Designing a nanobody against a salmonid S100 protein

The target is Protein S100 from Salmoninae: MAQPTPLEASLGALIMTFHKHAGSGDAKTLNKKELTNLIKAELPNIAGKGGPKVDDLMTMLDQDADGSVDFKEYITLIGSLAYACNCALVKSM

The starting nanobody, numbered sequentially along its chain, is: QVQLVESGGGSVQPGGSLRLSCVVSGYSIIFVRNGWFRQVPGKGLEWVSGIWIANGITYYADSVKGRFTISQDNAKNTVYLQMNSLKPEDTAMYYCAALAFSTDDLGLASYWGKGTQVTVSS

Predicted complex (target, then binder):
Amino acid sequence: MAQPTPLEASLGALIMTFHKHAGSGDAKTLNKKELTNLIKAELPNIAGKGGPKVDDLMTMLDQDADGSVDFKEYITLIGSLAYACNCALVKSM
Amino acid sequence: QVQLVESGGGSVQPGGSLRLSCVVSGYSIIFVRNGWFRQVPGKGLEWVSGIWIANGITYYADSVKGRFTISQDNAKNTVYLQMNSLKPEDTAMYYCAALAFSTDDLGLASYWGKGTQVTVSS
């Protein structure tokens, strides 16, 4: 079996991280508490720096009709963070 | 430091329109998401609308869908909330908020404006 490339492994990790924190039921969405826990557990070096508590951050991510975050919104957040990190990297060059 | 300054609030009759503006500024800051929230005295904060800065995708609370439109003008660092068909129930203090990444300390944080009052009454 061929080994996944680093990028393929990274995509897998993103997907698995979402489902690790998605709660009971159909595991298709993260509620605010689950998303907060995901950010704190998986992105601790980014969360909470330079600003308000993480709970306040999650208020900003509200929400489609039922107050939860689907996979598309989760990936949008991750992509926005990656973009921001890249902007910071380019500035330091 | 990050500053969010709202304007455009005021008094209007039912059925009228207002356009709120939020001028966003900050050194060493990348904006991720902006949004509008509102608060009626004695009640909790209610989310109204949001926009992802990178791709322009917008979201609305059910109570304002079809009446309110959030938009952005990146050249002016400004986020707008166009409020049409206003109802007395829309009376509230409206706050602009941002989720932003600080490039100085590599952290994600939220920021809030001081609010602008919207009053809908006869």
């Amino acid at each position: 079996m061929a080994q996944p490339t680093p990028l393929e492994a990274s995509l897998g990790a993103l997907i698995m991280t979402f489902h690790k924190h998605a709660g009971s039921g159909d595991a298709k969405t993260l509620n605010k508490k689950e998303l907060t826990n995901l950010i704190k557990a998986e992105l601790p070096n980014i969360a909470g720096k330079g600003g308000p508590k993480v709970d306040d951050l999650m208020t900003m991510l509200d929400q489609d009709a039922d107050g939860s975050v689907d996979f598309k919104e989760y990936i949008t957040l991750i992509g926005s963070l990656a973009y921001a990190c890249n902007c910071a990297l380019v500035k330091s060059m | 430091q990050v500053q969010l300054v709202e304007s455009g609030g005021g008094s209007v009759q039912p059925g009228g329109s207002l356009r709120l503006s939020c001028v966003v500024s900050g050194y060493s800051i990348i904006f991720v998401r902006n949004g509008w929230f509102r608060q009626v005295p004695g009640k909790g904060l209610e989310w109204v609308s949001g926009i992802w800065i990178a791709n322009g995708i917008t979201y609305y609370a059910d109570s304002v869908k079809g009446r309110f439109t959030i938009s952005q003008d990146n050249a002016k660092n400004t986020v707008y909330l166009q409020m049409n068909s206003l109802k007395p129930e829309d009376t509230a203090m409206y706050y602009c908020a941002a989720l932003a990444f600080s490039t100085d300390d590599l952290g994600l944080a939220s920021y809030w404006g001081k609010g602008t009052q919207v009053t809908v009454s006869s």

All structures and binding effects described here are computed predictions, and none comes from an experiment.

The first variant makes two changes in the binder's CDR3, D105Q and S110R, removing a negative charge and adding a positive one. The starting design has no reliable placement on the target, so neither old residue has known partners. The predicted effect is negative. The variant cannot be placed reliably either, and the starting design remains the running best.

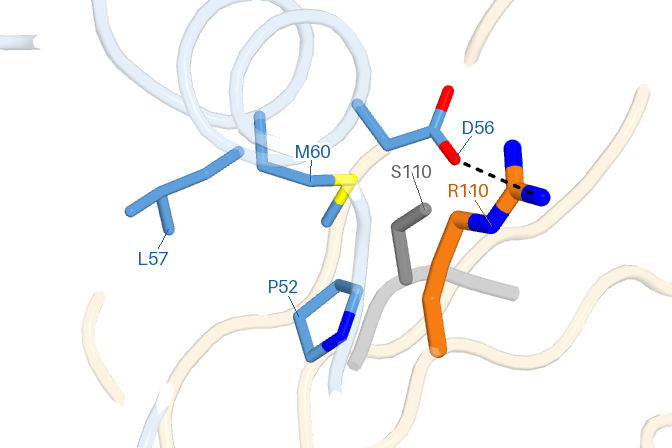
Binder change S110R is shown with target P52, D56, L57 and M60, with the old side chain in gray, the new one in orange and target residues in blue. Each close-up shows one of several predicted models, with close polar atoms joined by dashes; the discussion ignores those that don't recur across predictions.

Next, R33T shortens and neutralizes a CDR1 side chain, while L108M puts a more flexible hydrophobic residue in CDR3. Computed binding goes down. With the pose still uncertain, there are no contacts to explain why.

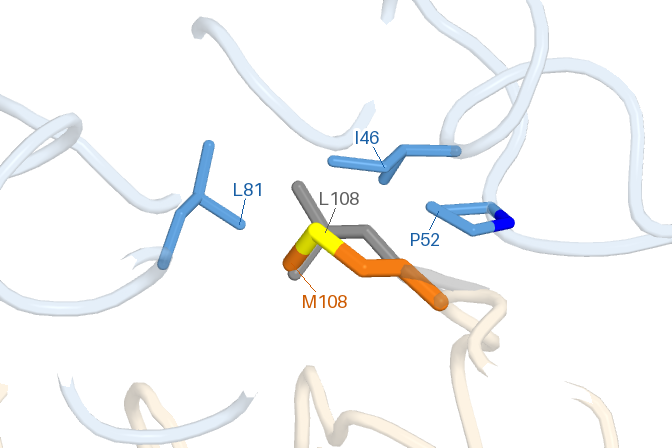
Binder change L108M is shown with target I46, P52 and L81.

N55G removes a side chain from CDR2, and the accompanying A109S adds a hydroxyl in CDR3. This variant scores below the running best, and its position on the target is unresolved.

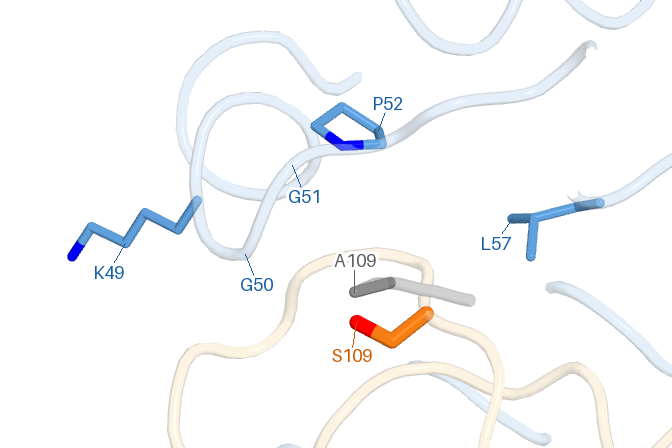
Binder change A109S is shown with target K49, G50, G51, P52 and L57.

W52N, made alone, trades a large aromatic ring in CDR2 for a small polar amide. The result is a predicted loss. The ring may supply useful hydrophobic surface, although neither model is dependable enough to show where.

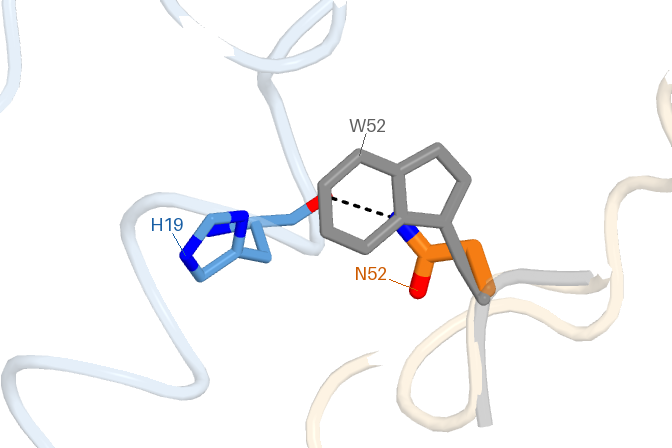
Binder change W52N is shown with target H19, with the old binder laid onto the new pose.

R33I in CDR1 and L99W in CDR3 replace a charge with a branched hydrocarbon and a leucine with a bulkier ring. Together they are predicted to weaken binding. No trustworthy pose emerges, and the two effects cannot be separated.

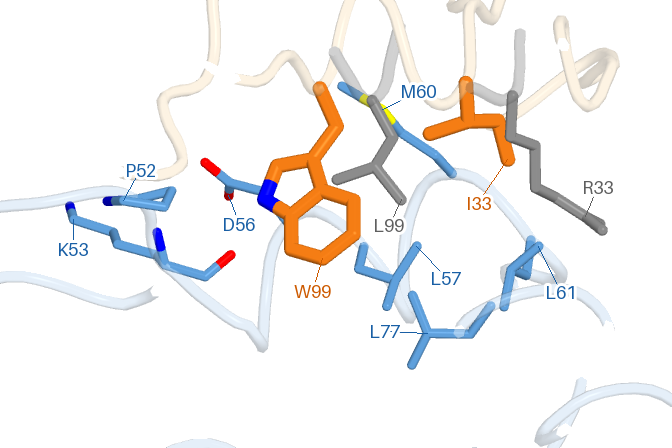
Binder changes L99W and R33I are shown with target P52, K53, D56, L57, M60, L61 and L77.

D105Y exchanges an acidic CDR3 residue for an aromatic one. Computed binding is essentially unchanged and the placement stays uncertain, so the tyrosine is not kept.

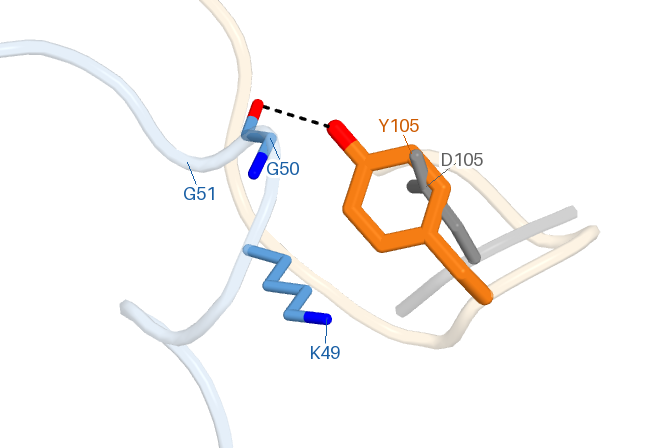
Binder change D105Y is shown with target K49, G50 and G51.

V32N makes a CDR1 position polar, while D105E lengthens the CDR3 acid by one carbon. The predicted effect is negative, again without a dependable structure to interpret.

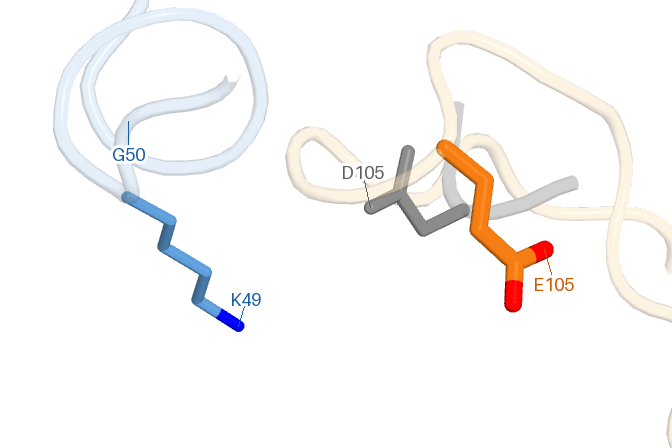
Binder change D105E is shown with target K49 and G50.

I30T in CDR1 and L108E in CDR3 each replace a hydrophobic side chain with a polar one. The pair scores below the starting design. Lost hydrophobic surface is a possible cause, but the pose is too uncertain to confirm it.

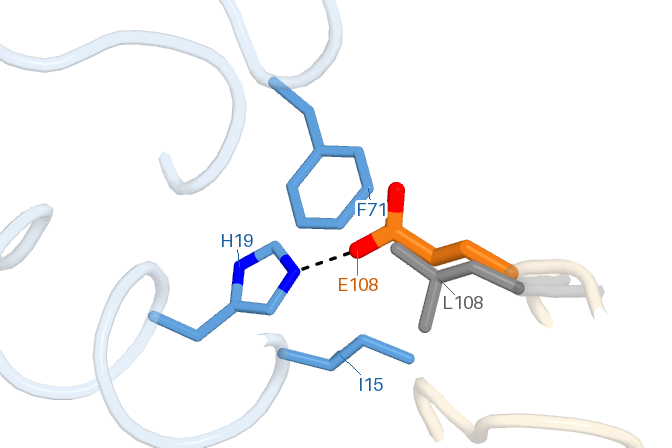
Binder change L108E is shown with target I15, H19 and F71, with the old binder laid onto the new pose.

G35K places a long, positively charged side chain at a CDR1 glycine that has no assignable contacts. Computed binding goes up, and the binder now adopts a well-defined pose. K35 donates a hydrogen bond to the backbone of target T59 and rests against target M60. Lysine probably suits this helical stretch because its hydrocarbon stem can lie along methionine while its amine reaches a backbone carbonyl. This variant becomes the running best.

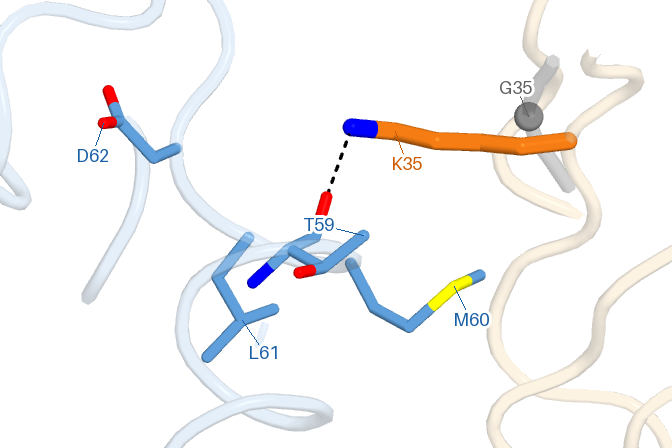
Binder change G35K is shown with target T59, M60, L61 and D62.

Two conservative CDR1 changes follow, V32I and R33K. V32 only grazes target L77, S80, L81 and A84, while R33 lies against target M60 and hydrogen bonds to its backbone and to target Q63. The pair gives a predicted gain and is carried forward. I32 and K33 make the same contacts as their predecessors, and elsewhere binder A97 loses its packing with target M60, as does binder L108 with target L81. The contacts therefore do not explain the gain.

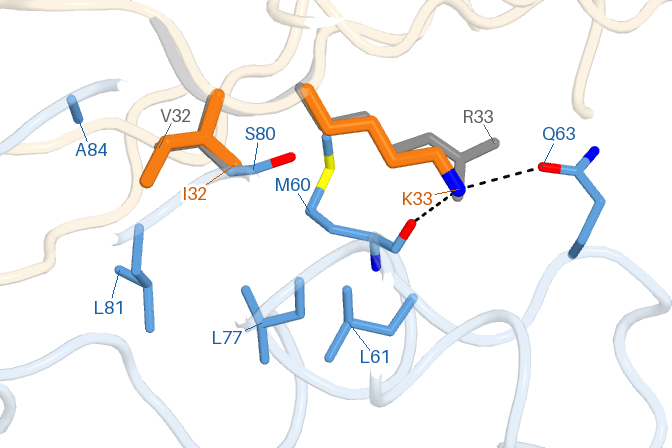
Binder changes R33K and V32I are shown with target M60, L61, Q63, L77, S80, L81 and A84.

In CDR3, G107H adds a ring and A109G removes a methyl group. Beforehand, G107 just brushes target I46, and A109 is similarly marginal at target P52. The variant is predicted to strengthen binding and becomes the running best. H107 sits against target I46 and G50 and hydrogen bonds to the backbone of target K49. G109 remains at the fringe of P52, and binder L108 regains target L81. Histidine plausibly fits where the target's helix gives way to a loop, offering both a flat surface and a partner for exposed backbone. Glycine might also help CDR3 bend, so the credit belongs to the pair.

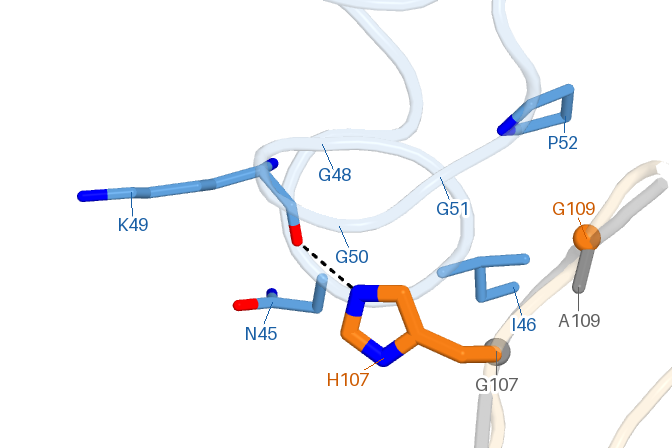
Binder changes G107H and A109G are shown with target N45, I46 and G48 through P52.

The next variant combines I30V in CDR1 with S110A in CDR3. I30 contacts target A84 and C87. S110 lies against target P52 and D56, hydrogen bonding to D56 and to the backbone of target K53. Computed binding holds about level, and neither change is kept. V30 touches target Y83 and A84, while A110 retains the packing but loses the hydrogen bonds. Binder A54 also loses contact with target S80, and binder L99 with P52. The serine's bonds may be worth little more than bonds to water, although opposing effects of the two changes cannot be excluded.

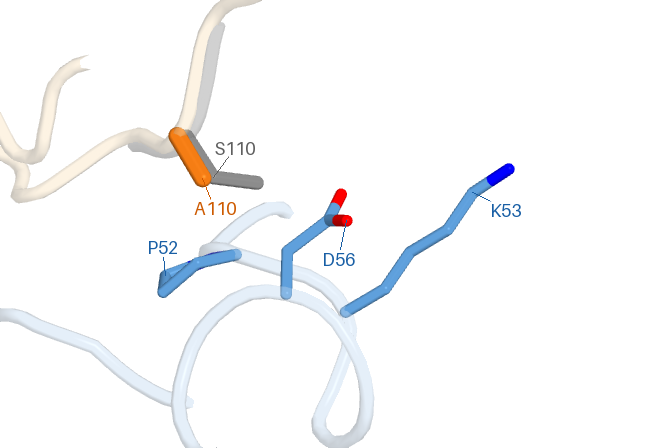
Binder change S110A is shown with target P52, K53 and D56.

Y59E puts an acid in CDR2 where tyrosine leans on target Q63, and G109A restores the CDR3 methyl group where glycine skims target P52. This variant scores about the same as the running best and is set aside. E59 still meets Q63, and A109 hardly engages P52. Both positions appear tolerant, which hints that H107 mattered more in the earlier pair without isolating its effect.

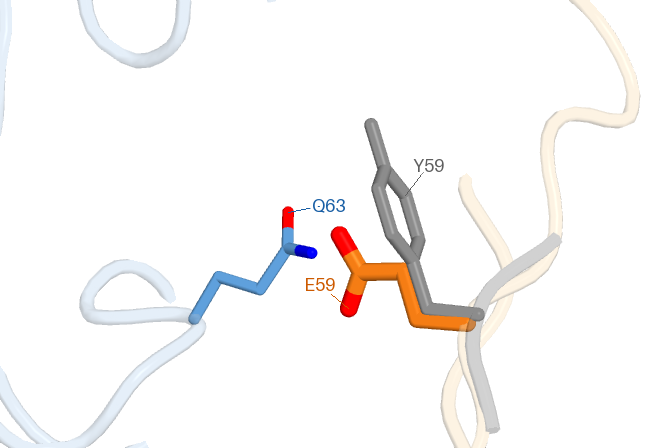
Binder change Y59E is shown with target Q63.

K33R returns a CDR1 position to its original residue. K33 packs against target M60 and hydrogen bonds to the M60 backbone and to target Q63. The result is a predicted loss, so lysine stays. Arginine makes the same contacts, leaving the reason unclear, though its broader tip may be harder to accommodate. This single change does show that the predictions prefer lysine here.

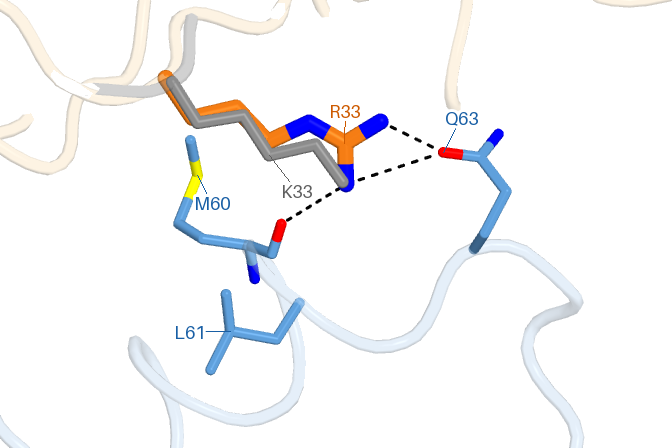
Binder change K33R is shown with target M60, L61 and Q63.

K35G likewise restores a starting residue in CDR1. In the running best, K35 rests on target M60 and hydrogen bonds to the backbones of target T59 and M60. Computed binding goes down sharply, and K35 is retained. Glycine loses the hydrogen bonds and scarcely reaches M60. Binder F37 picks up contact with M60, but binder A54, L99 and H107 lose their packing with target S80, P52 and I46, respectively. These scattered losses suggest that K35 helps seat the whole binder.

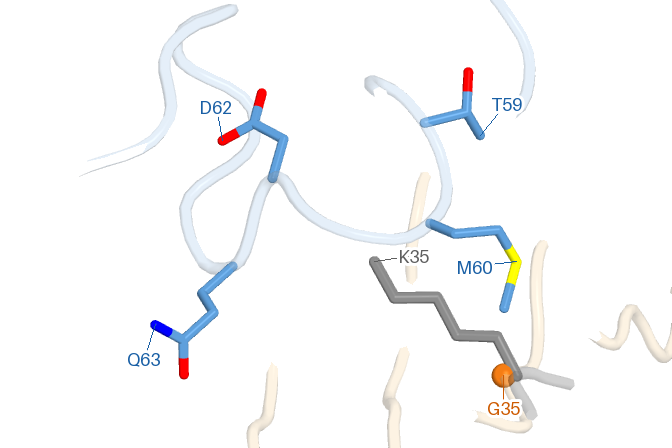
Binder change K35G is shown with target T59, M60, D62 and Q63.

I30M replaces the branched CDR1 residue that touches target A84 and C87 with a longer, unbranched one. The predicted effect is positive, making this the running best. M30 keeps those partners and adds target Y83, while binder F101 gains packing with target L81. Methionine's reach and flexibility probably let it span this helical patch, whereas isoleucine misses Y83 and valine misses C87.

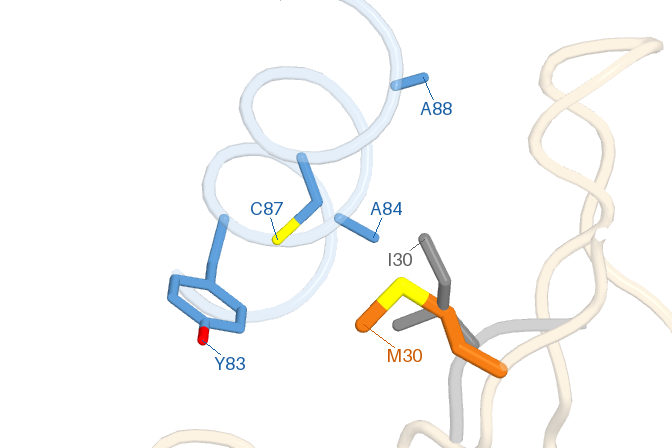
Binder change I30M is shown with target Y83, A84, C87 and A88.

T58A trims a CDR2 residue that has no persistent contact with the target. The predicted effect is neutral, and the change is not adopted. Alanine makes no lasting contact either, as expected for a position outside the interface.

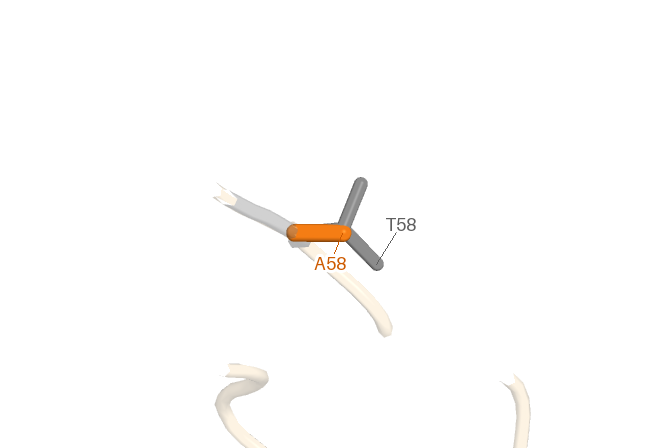
Binder change T58A is shown, with no target residue close enough to be drawn.

The best design overall is the I30M variant, which also carries V32I, R33K, G35K, G107H and A109G. It scores far above the starting design, and its interface is predicted with confidence.

Its sequence is: QVQLVESGGGSVQPGGSLRLSCVVSGYSIMFIKNKWFRQVPGKGLEWVSGIWIANGITYYADSVKGRFTISQDNAKNTVYLQMNSLKPEDTAMYYCAALAFSTDDLHLGSYWGKGTQVTVSS

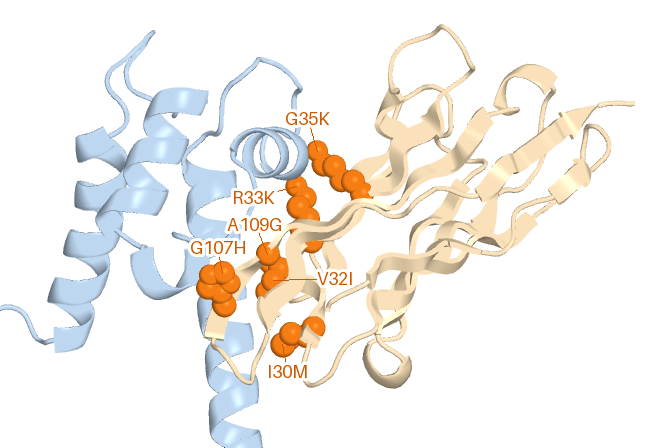
The whole final complex is shown with the target in pale blue, the binder in pale orange and the side chains that differ from the start as orange spheres.

Against this target, the predictions most clearly favor long hydrogen bond donors that can lie against target M60 and reach the nearby backbone. Binder K35 has the strongest support, and lysine is also preferred to arginine at binder position 33. Along the target helix from T76 to A88, the modelled interface is mainly hydrophobic. Flexible methionine is favored over isoleucine at binder position 30, and binder I32, W52, A54, F101 and T103 cover more of that helix.

Around target I46 to P52, the predictions favor binder H107 together with G109, with the histidine providing both packing and a hydrogen bond to backbone. Binder L99 and L108 add hydrophobic contact at target P52, and the L108 backbone bonds to that of target I46. Binder framework residues F37 and W112 meet target T59, and W112 also hydrogen bonds to target D56, though no variant tests either.

The changes to avoid are K35G above all, then K33R and W52N. Variants that make binder positions 30, 32 or 108 polar, or enlarge L99, also bring predicted losses, but they involve paired changes and uncertain poses and are weaker warnings. Binder positions 58, 59, 109 and 110 appear more forgiving, so the predictions favor exploring there while preserving the CDR1 lysines and the hydrophobic contacts around them.